# Nanobody recognition of an *Acinetobacter* HicA toxin

The most distinctive feature of this site is a single acid, a glutamate on a helix of the target. It lies close to an asparagine and a tyrosine, and the neighbouring strand carries two lysines separated by a valine. A binder therefore meets negative charge, positive charge and greasy surface within a small area.

The target is the toxin of a type II toxin-antitoxin system, a HicA family protein from *Acinetobacter*. The binder is a nanobody, a single antibody domain that makes its contacts through three loops, CDR1 to CDR3. Every structure and every outcome below was computed by a structure prediction model; no assay was run. Residues are numbered sequentially along each chain as shown.

Target sequence: MSQSDKLEQKLRAKPKPVSFPWDDLVTLMKQYGFTVLTRKAKGSHFTFYHPETGLKVKLSRSHPDDVLKGYQIANAIEAIDQVKRDKESS

Starting nanobody: QVQLQESGGGLVQAGGSLRLSCAASGRTSRVYSMGWFRQAPGKEREFVAAIRLGSGRTYDADSVKGRFAISRDNAKNTVYLQMNSLKPEDTAVYYCAASNTLFSREFKFEPDYWGQGTQVTVSS

Predicted starting complex, target first:
Amino acid sequence: MSQSDKLEQKLRAKPKPVSFPWDDLVTLMKQYGFTVLTRKAKGSHFTFYHPETGLKVKLSRSHPDDVLKGYQIANAIEAIDQVKRDKESS
Amino acid sequence: QVQLQESGGGLVQAGGSLRLSCAASGRTSRVYSMGWFRQAPGKEREFVAAIRLGSGRTYDADSVKGRFAISRDNAKNTVYLQMNSLKPEDTAVYYCAASNTLFSREFKFEPDYWGQGTQVTVSS
Repeated sequence: MSQSDKLEQKLRAKPKPVSFPWDDLVTLMKQYGFTVLTRKAKGSHFTFYHPETGLKVKLSRSHPDDVLKGYQIANAIEAIDQVKRDKESS
Repeated sequence: QVQLQESGGGLVQAGGSLRLSCAASGRTSRVYSMGWFRQAPGKEREFVAAIRLGSGRTYDADSVKGRFAISRDNAKNTVYLQMNSLKPEDTAVYYCAASNTLFSREFKFEPDYWGQGTQVTVSS
């Protein structure tokens, strides 16, 4: 089982993880083909952009603990699911 | 290029109902969210409702919660706004909008494409 498979299993865990690190999310999203865009004016706001499909999803990096909140986990999962659906439909 | 065409607007008495439709055409494979805004004369355009096309999850503005419902028919590339219990203050031009961004509770629906708008007039 690859590192990205283990990260995805953790992200999809039930109940939702309470300490999923931001850097682990970035790693997993990059494995699915997302790139990270940052708006300097807001500092903590990041856009994950999927160039192949055009999909964007925005998430805030929490400070100081840098872990995802439950609703952010749900949004990340939906973004990954959408990329998977786009591959299967094309 | 994504084109959005609204329909279903018109004149209705207070307490009545209307159903707006918005058909998307062009490069719809890159559209992940759709929604509705409205603009009354002399006011700023305001968010009404949005839907994530993939999951079907919806968000409604507080001013319309419980009265309006957004839905989708992905086979027709169409979203709908069911408007019930209409009030004179719902009078506005209603704009369909679409985006390649998944909106969230933290981030407003930010349209990349707009329709031409359809007039809804609610008489007392």

The distinctive acid is the target's Glu78. In the starting model, Arg52 of CDR2 formed a salt bridge with it and a hydrogen bond to the target's Asn75, while Ser55 added another hydrogen bond to Glu78. In CDR1, Arg30 and Tyr32 bonded to the backbone of the target loop at Glu52 and Thr53. CDR3 ran along the target strand: Asn100 and Leu102 paired backbone to backbone with Lys56, Phe107 covered His45, Lys58 and Leu59, Glu106 bonded to Ser60, Tyr71 and Gln72, and Glu110 formed a salt bridge with Lys58.

Each variant below was built on the best design so far, called the parent.

## 1. Arg52Tyr + Phe107Asn

This variant joined a replacement in CDR2 to one in CDR3, and it is expected to be a weaker binder than the starting design, which remained the parent. Arg52 had held Glu78 by charge and Asn75 by a hydrogen bond; Tyr52 only grazed Glu78. Phe107 had covered His45, Lys58 and Leu59, whereas Asn107 bonded to Asn75 instead. The likely reason is the loss of both a charge pair and an aromatic contact, though the two effects cannot be separated.

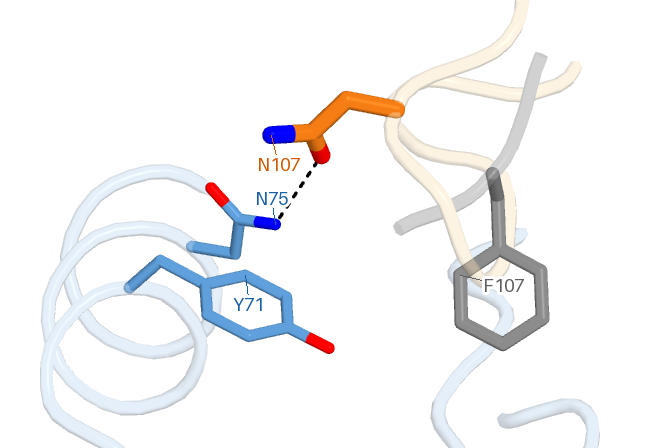
Phe107Asn, with the old side chain in gray, the new one in orange and the target's Tyr71 and Asn75 in blue; the old binder is laid onto the new pose. Dashes in these pictures mark polar contacts in a single prediction; only those that persist from model to model count as bonds in the text.

## 2. Pro111Gly

Position 111 lies near the end of CDR3. With glycine there, the nanobody is expected to be a stronger binder, and the variant became the new parent. Neither the proline nor the glycine made a lasting contact with the target, so the interface does not explain the gain. Glycine is smaller and more flexible than proline, which may have helped the loop settle, but that is only a conjecture.

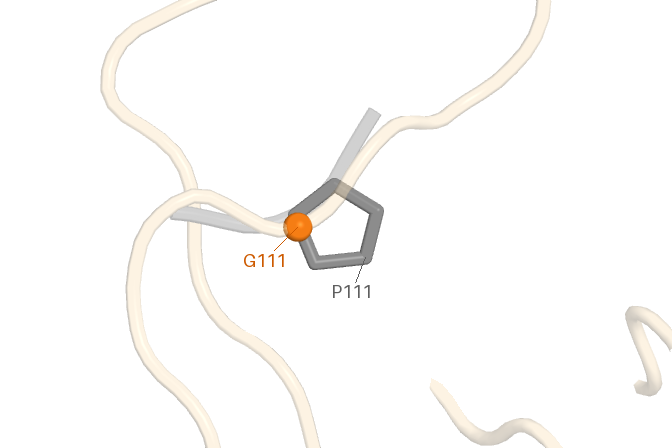
Pro111Gly, with no target residue close enough to be drawn.

## 3. Arg57Lys

This CDR2 replacement exchanged one positively charged side chain for another. The variant is expected to bind about as well as the parent, which was retained. Neither Arg57 nor Lys57 held a steady contact with the target. The salt bridge between the binder's Glu110 and the target's Lys58 disappeared from the model, yet the prediction hardly moved. Keeping the charge while making no firm contact is probably why so little changed.

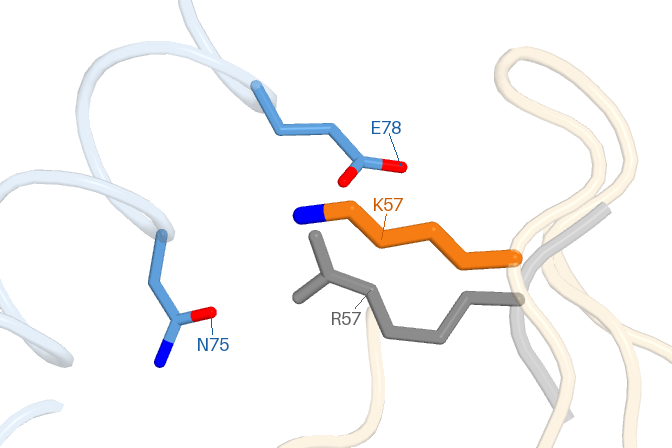
Arg57Lys, with the target's Asn75 and Glu78 drawn.

## 4. Tyr32Asp + Phe107Tyr

One replacement fell in CDR1 and the other in CDR3. Together they are expected to give a far weaker binder, and the parent stood. In the parent, Tyr32 bonded to the backbone of Thr53 and to Asp86, and lay against Leu55 and Gln82; Phe107 covered His45, Lys58, Leu59 and Ser60. The model could not place the variant reliably, so its new contacts cannot be read. Asp32 would bring a negative charge towards the target's Asp86, a plausible source of trouble, but Tyr107 was never tested apart from it.

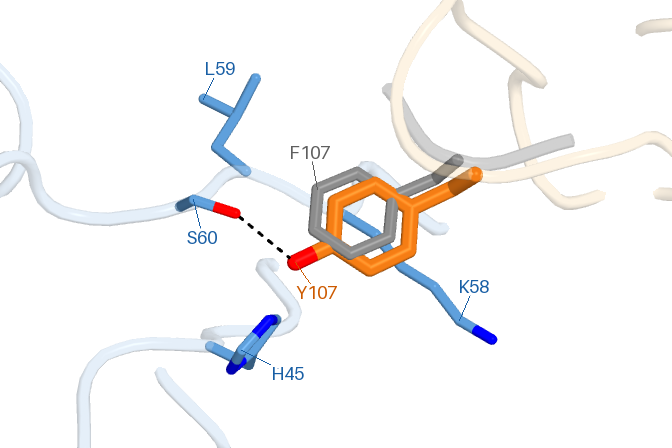
Phe107Tyr, with the target's His45, Lys58, Leu59 and Ser60 drawn.

## 5. Arg105Tyr + Phe107Val

Both replacements lay in CDR3, two residues apart. The pair is expected to make a weaker binder, so the parent was unchanged. Tyr105 rested on the target's Tyr71 just as Arg105 had. Val107 kept only Lys58 of the four residues that Phe107 had covered. Glu106 gained contact with Ser60, including a bond to its backbone, without rescuing the prediction. The smaller side chain at 107 may have left surface uncovered, although the variant does not isolate that effect.

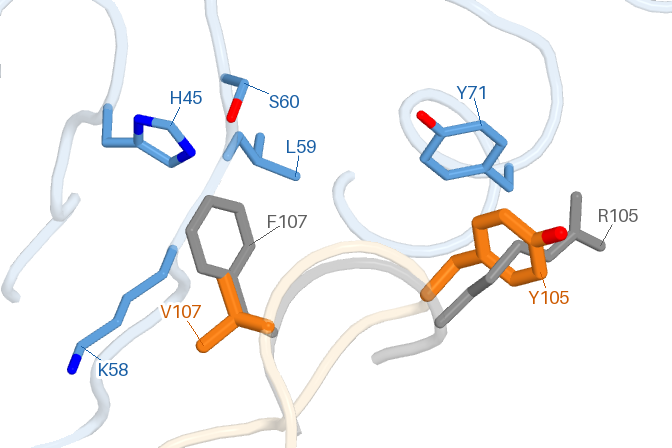
Phe107Val and Arg105Tyr, with the target's His45, Lys58, Leu59, Ser60 and Tyr71 drawn.

## 6. Leu102Arg

Here a greasy CDR3 side chain gave way to a long, positively charged one. The result is expected to be a far weaker binder, and the parent was kept. Leu102 had lain against Leu55 and Ala79 of the target while its backbone paired with that of Lys56. With Arg102 the model found no trustworthy placement. As this was the only replacement, the fall belongs to it; a charge put among nonpolar side chains and close to a lysine is the probable cause.

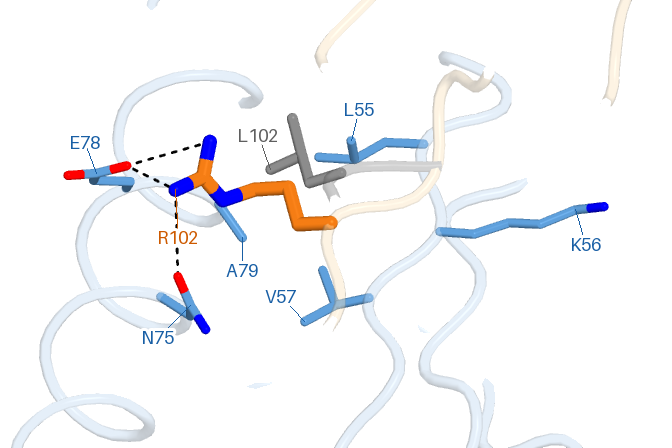
Leu102Arg, with the target's Leu55, Lys56, Val57, Asn75, Glu78 and Ala79 drawn.

## 7. Ser55Pro

Ser55 sits in CDR2, where its small polar side chain bonded to the target's Glu78. The proline variant is expected to be a weaker binder, and the parent was retained. Pro55 made only marginal contact with Glu78 and had no polar side chain to offer it. That loss of polarity beside an acid probably accounts for the result.

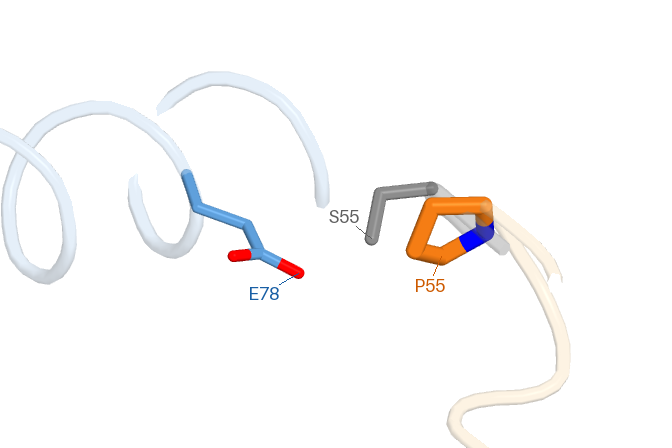
Ser55Pro, with the target's Glu78 drawn.

## 8. Lys108Gly + Asp112Glu

These two replacements lay in the later part of CDR3. The combination is expected to be a stronger binder, and it became the parent. None of the four side chains, old or new, touched the target steadily. Elsewhere, Ser55 came to rest against Glu78 and Glu106 lost its packing on Tyr71. Those small shifts do not clearly explain the improvement, nor do they show which replacement mattered.

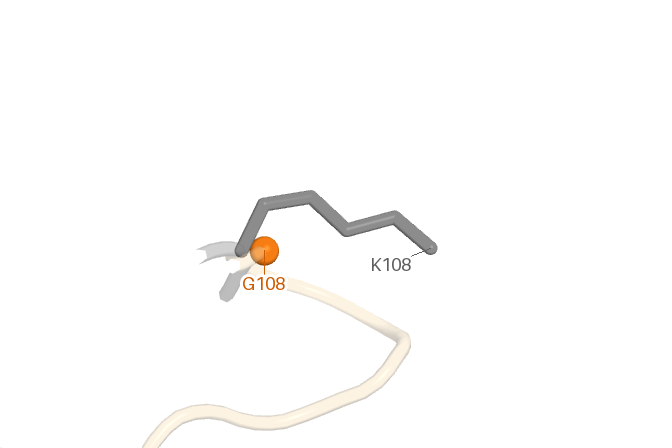
Lys108Gly, with no target residue close enough to be drawn.

## 9. Arg30Leu + Arg57Trp + Glu106Tyr

This variant altered all three loops at once. It is expected to be a far weaker binder, leaving the parent in place. Arg30 had bonded to the backbone of Glu52 and lain on Thr53; Leu30 merely brushed Thr53. Arg57 had made only slight contact, and Trp57 made none that lasted. Glu106 had bonded to Ser60, while Tyr106 lay on Tyr71. Two polar contacts were thus exchanged for less specific ones, a likely but undivided cause.

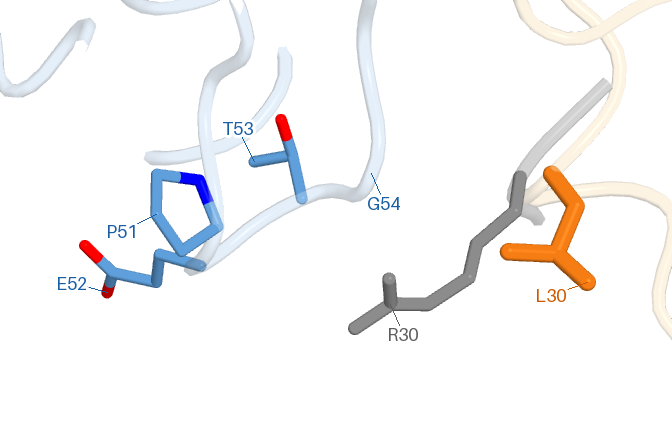
Arg30Leu, with the target's Pro51, Glu52, Thr53 and Gly54 drawn.

## 10. Glu110Gly

In CDR3, Glu110 formed a salt bridge with the target's Lys58, and glycine removed that side chain altogether. The variant is expected to bind about as well as the parent, which stayed in place. Gly110 had no steady contact with the target. Opposite charges do attract, but this pair seems to add little to the prediction, perhaps because it lies in a region exposed to water.

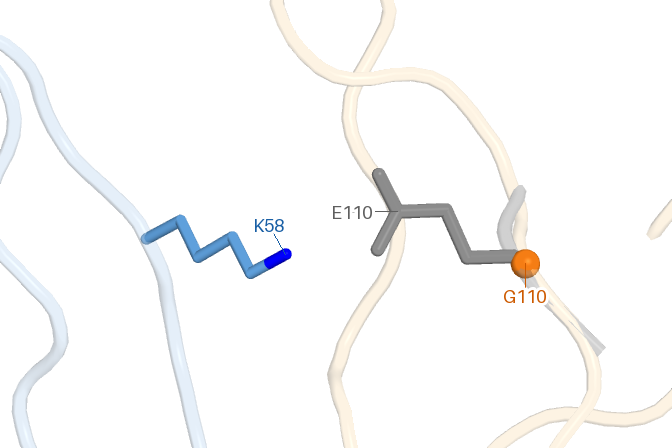
Glu110Gly, with the target's Lys58 drawn.

## 11. Arg52Asn + Asn100Ser

One replacement shortened a CDR2 side chain and the other a CDR3 side chain. The variant is expected to be a stronger binder, and it was carried forward as the parent. Arg52 had bridged Glu78 and bonded to Asn75; Asn52 bonded to Glu78 and lay against it. The binder's Arg57 took over the salt bridge with Glu78 and the bond to Asn75. Ser100 gave up the bond to the backbone of Gly54 but kept its backbone pairing with Lys56. Polar Asn52 probably suits the acid while leaving room for Arg57, though the share due to Ser100 is unknown.

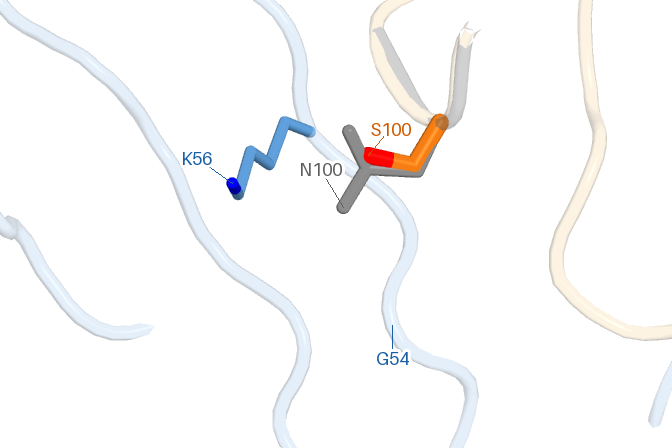
Asn100Ser, with the target's Gly54 and Lys56 drawn.

## 12. Phe103Val + Ser104Thr + Arg105Glu

Three neighbouring CDR3 residues changed together. The variant is expected to be a stronger binder than its parent and replaced it. Neither Phe103 nor Val103 touched the target steadily. Ser104 had only skimmed Lys58 and Asn75, while Thr104 lay firmly on Asn75. Arg105 had lain on Tyr71; Glu105 did the same and added a hydrogen bond to Asn75. Leu102 also reached Val57, and Glu106 bonded to Tyr71. The added polar contact with Asn75 may have helped, but no single replacement can be credited.

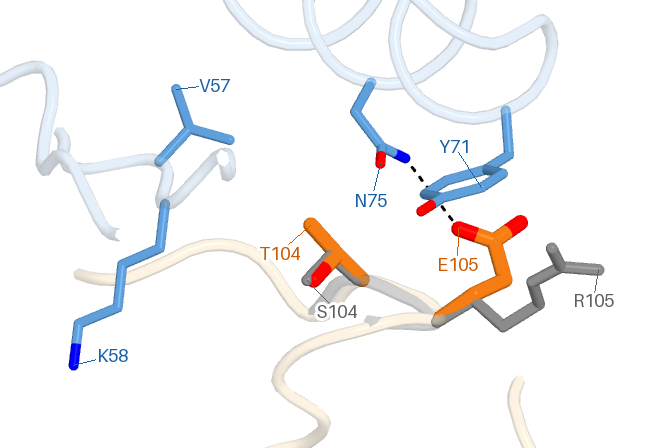
Ser104Thr and Arg105Glu, with the target's Val57, Lys58, Tyr71 and Asn75 drawn.

## 13. Tyr32Pro + Thr104Ile

This variant changed CDR1 and CDR3. It is expected to be a far weaker binder, so the parent was kept. Tyr32 had bonded to Asp86 and the backbone of Thr53, and had covered Thr53, Leu55 and Gln82. Pro32 retained only Leu55 and Gln82. Ile104 still lay on Asn75 and added Val57, but Glu105 and Glu106 lost their bonds to Asn75 and Tyr71. Proline's lack of a hydroxyl and an aromatic ring is a probable contributor, with the part played by Ile104 unresolved.

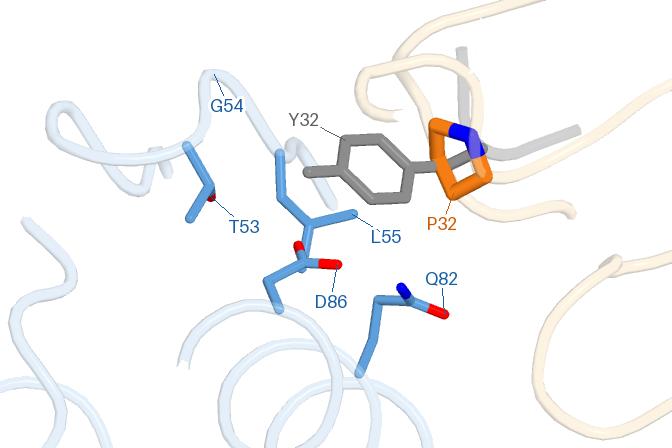
Tyr32Pro, with the target's Thr53, Gly54, Leu55, Gln82 and Asp86 drawn.

## 14. Thr58Ala + Glu105Arg

A CDR2 threonine was trimmed to alanine, and the charge at position 105 was reversed. The variant is expected to bind about as well as the parent, which was not replaced. Neither residue at 58 touched the target steadily. Arg105 lost the bond to Asn75 and only skimmed Tyr71, while Glu106 exchanged its bond to Tyr71 for packing. Position 105 seems tolerant of either charge, perhaps because its contacts lie at the margin of the site.

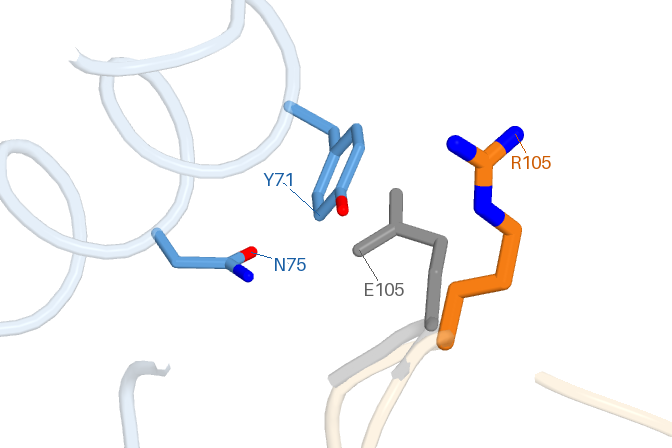
Glu105Arg, with the target's Tyr71 and Asn75 drawn.

## 15. Arg30Tyr + Asn52Arg + Phe107Asn

One residue in each loop was replaced, and Arg52 from the starting design returned. The combination is expected to be a weaker binder, and the parent stood. Tyr30 lay on Thr53 and Gly54 but lost the bond to the backbone of Glu52. Arg52 regained its salt bridge with Glu78 and its bond to Asn75. Asn107 kept only Lys58 from the surface covered by Phe107. Losing the large aromatic side chain at 107 may have outweighed the restored charge pair, although three changes are entangled here.

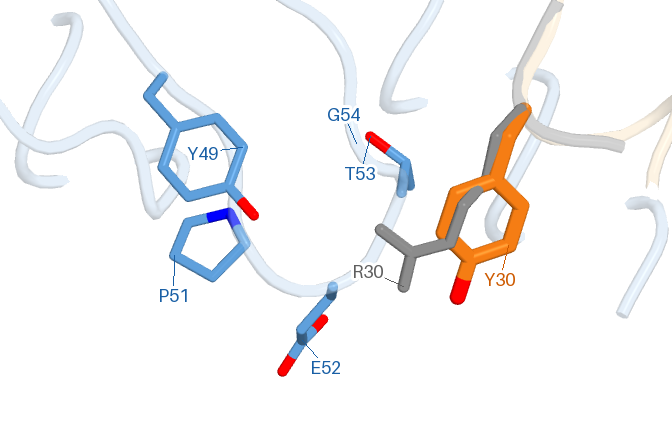
Arg30Tyr, with the target's Tyr49, Pro51, Glu52, Thr53 and Gly54 drawn.

## 16. Tyr32Met + Glu105Leu + Glu106Met

Three polar side chains became greasy ones. The variant is expected to be a far weaker binder, and the parent was retained. Met32 still covered Thr53, Leu55 and Gln82 but lost both of Tyr32's hydrogen bonds. Leu105 had no steady contact, and Met106 lay on Tyr71 without the bonds that Glu106 had made to Ser60 and Tyr71. The shared loss of polarity is the likely reason, not assignable to one position.

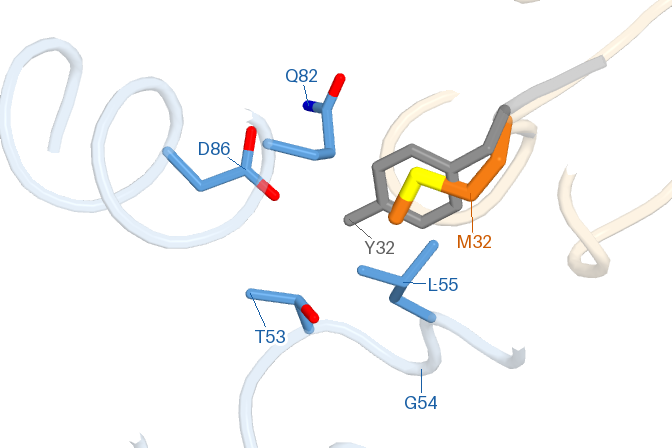
Tyr32Met, with the target's Thr53, Gly54, Leu55, Gln82 and Asp86 drawn.

## 17. Tyr32Trp + Phe107Ile

One aromatic residue replaced another in CDR1, while CDR3 lost an aromatic ring. The variant is expected to be a weaker binder, and the parent remained. Trp32 preserved the bond to the backbone of Thr53 and the cover over Thr53, Leu55 and Gln82, but lost its contact with Asp86. Ile107 held only Lys58. The smaller reach of Ile107 and the missing polar contact at Asp86 may both have counted.

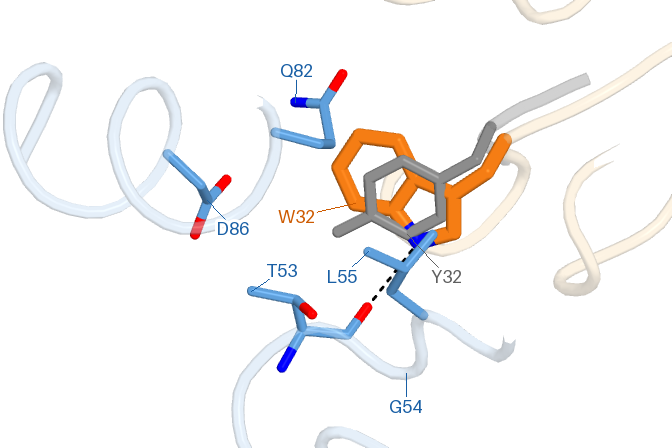
Tyr32Trp, with the target's Thr53, Gly54, Leu55, Gln82 and Asp86 drawn.

## 18. Glu106Arg

This single CDR3 replacement reversed a charge. It is expected to produce a weaker binder, and the parent was kept. Glu106 had bonded to both Ser60 and Tyr71; Arg106 lay on Tyr71 but made neither bond. Packing by Tyr32 on Thr53, and by Asn52 and Ser55 on Glu78, also faded. The loss can be assigned to position 106, where a positive charge near the lysine-bearing strand is probably unwelcome.

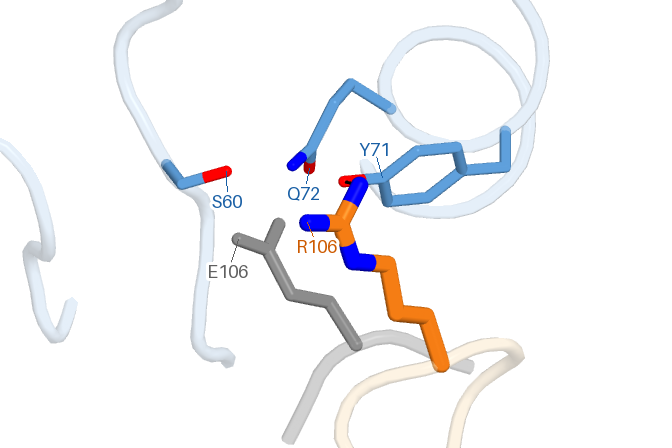
Glu106Arg, with the target's Ser60, Tyr71 and Gln72 drawn.

## 19. Ser55Arg + Glu110Leu

The replacements put a positive charge in CDR2 and removed a negative one from CDR3. The variant is expected to bind about as well as the parent, which was left unchanged. Arg55 lost Ser55's hydrogen bond but still lay on Glu78. Leu110 barely met Lys58, and the salt bridge was gone. Arginine's charge suits an acidic neighbour, which may be why it was tolerated.

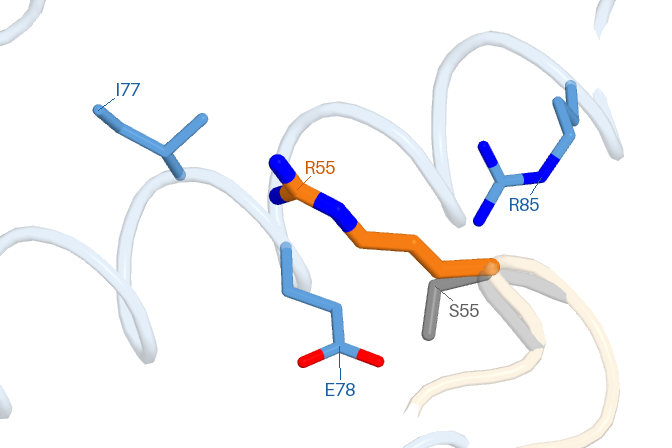
Ser55Arg, with the target's Ile77, Glu78 and Arg85 drawn.

## The final design

The best design was the variant from section 12, and it is expected to be a much stronger binder than the starting nanobody. It carries Arg52Asn, Asn100Ser, Phe103Val, Ser104Thr, Arg105Glu, Lys108Gly, Pro111Gly and Asp112Glu.

Final nanobody: QVQLQESGGGLVQAGGSLRLSCAASGRTSRVYSMGWFRQAPGKEREFVAAINLGSGRTYDADSVKGRFAISRDNAKNTVYLQMNSLKPEDTAVYYCAASSTLVTEEFGFEGEYWGQGTQVTVSS

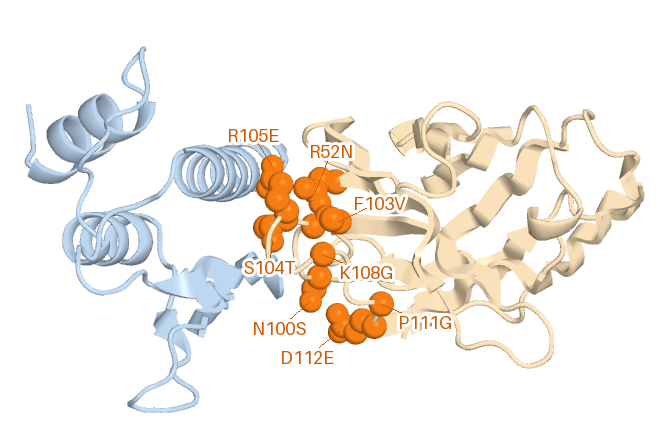
The whole final complex, with the target in pale blue, the binder in pale orange and the side chains that differ from the start as orange spheres.

## What this target wants from a binder

The predictions favor a small nonpolar side chain at binder position 102, where leucine meets the target's Leu55, Val57 and Ala79; arginine there was the clearest single change to avoid. They also favor glutamate at 106, bonded to Ser60 and Tyr71. Arginine alone weakened the prediction, and tyrosine and methionine appeared only in weaker combinations.

Two aromatic positions look important, with less certainty because each was always changed alongside another residue. Tyrosine at 32 joins ring contacts to hydrogen bonds with Thr53 and Asp86, and every variant with aspartate, proline, methionine or tryptophan there fared worse. Phenylalanine at 107 covers His45, Lys58, Leu59 and Ser60, and asparagine, tyrosine, valine and isoleucine all belonged to weaker variants. Arginine at 30, bonded to the backbone of Glu52, was likewise lost only in weaker combinations.

Glu78 calls for polar or positively charged partners. Asparagine at 52 and serine at 55 serve it in the final model; arginine at 55 was tolerated, while proline was not. Arginine at 52 also made the salt bridge, yet the best design did without it.

Not every visible contact deserves protection. The salt bridge from Glu110 to Lys58 could be lost at little predicted cost, and position 105 accepted either glutamate or arginine. Conversely, glycine at 111 improved the prediction without touching the target, so the predictions favor attention to the loop's own make-up as well as to the residues that meet the toxin.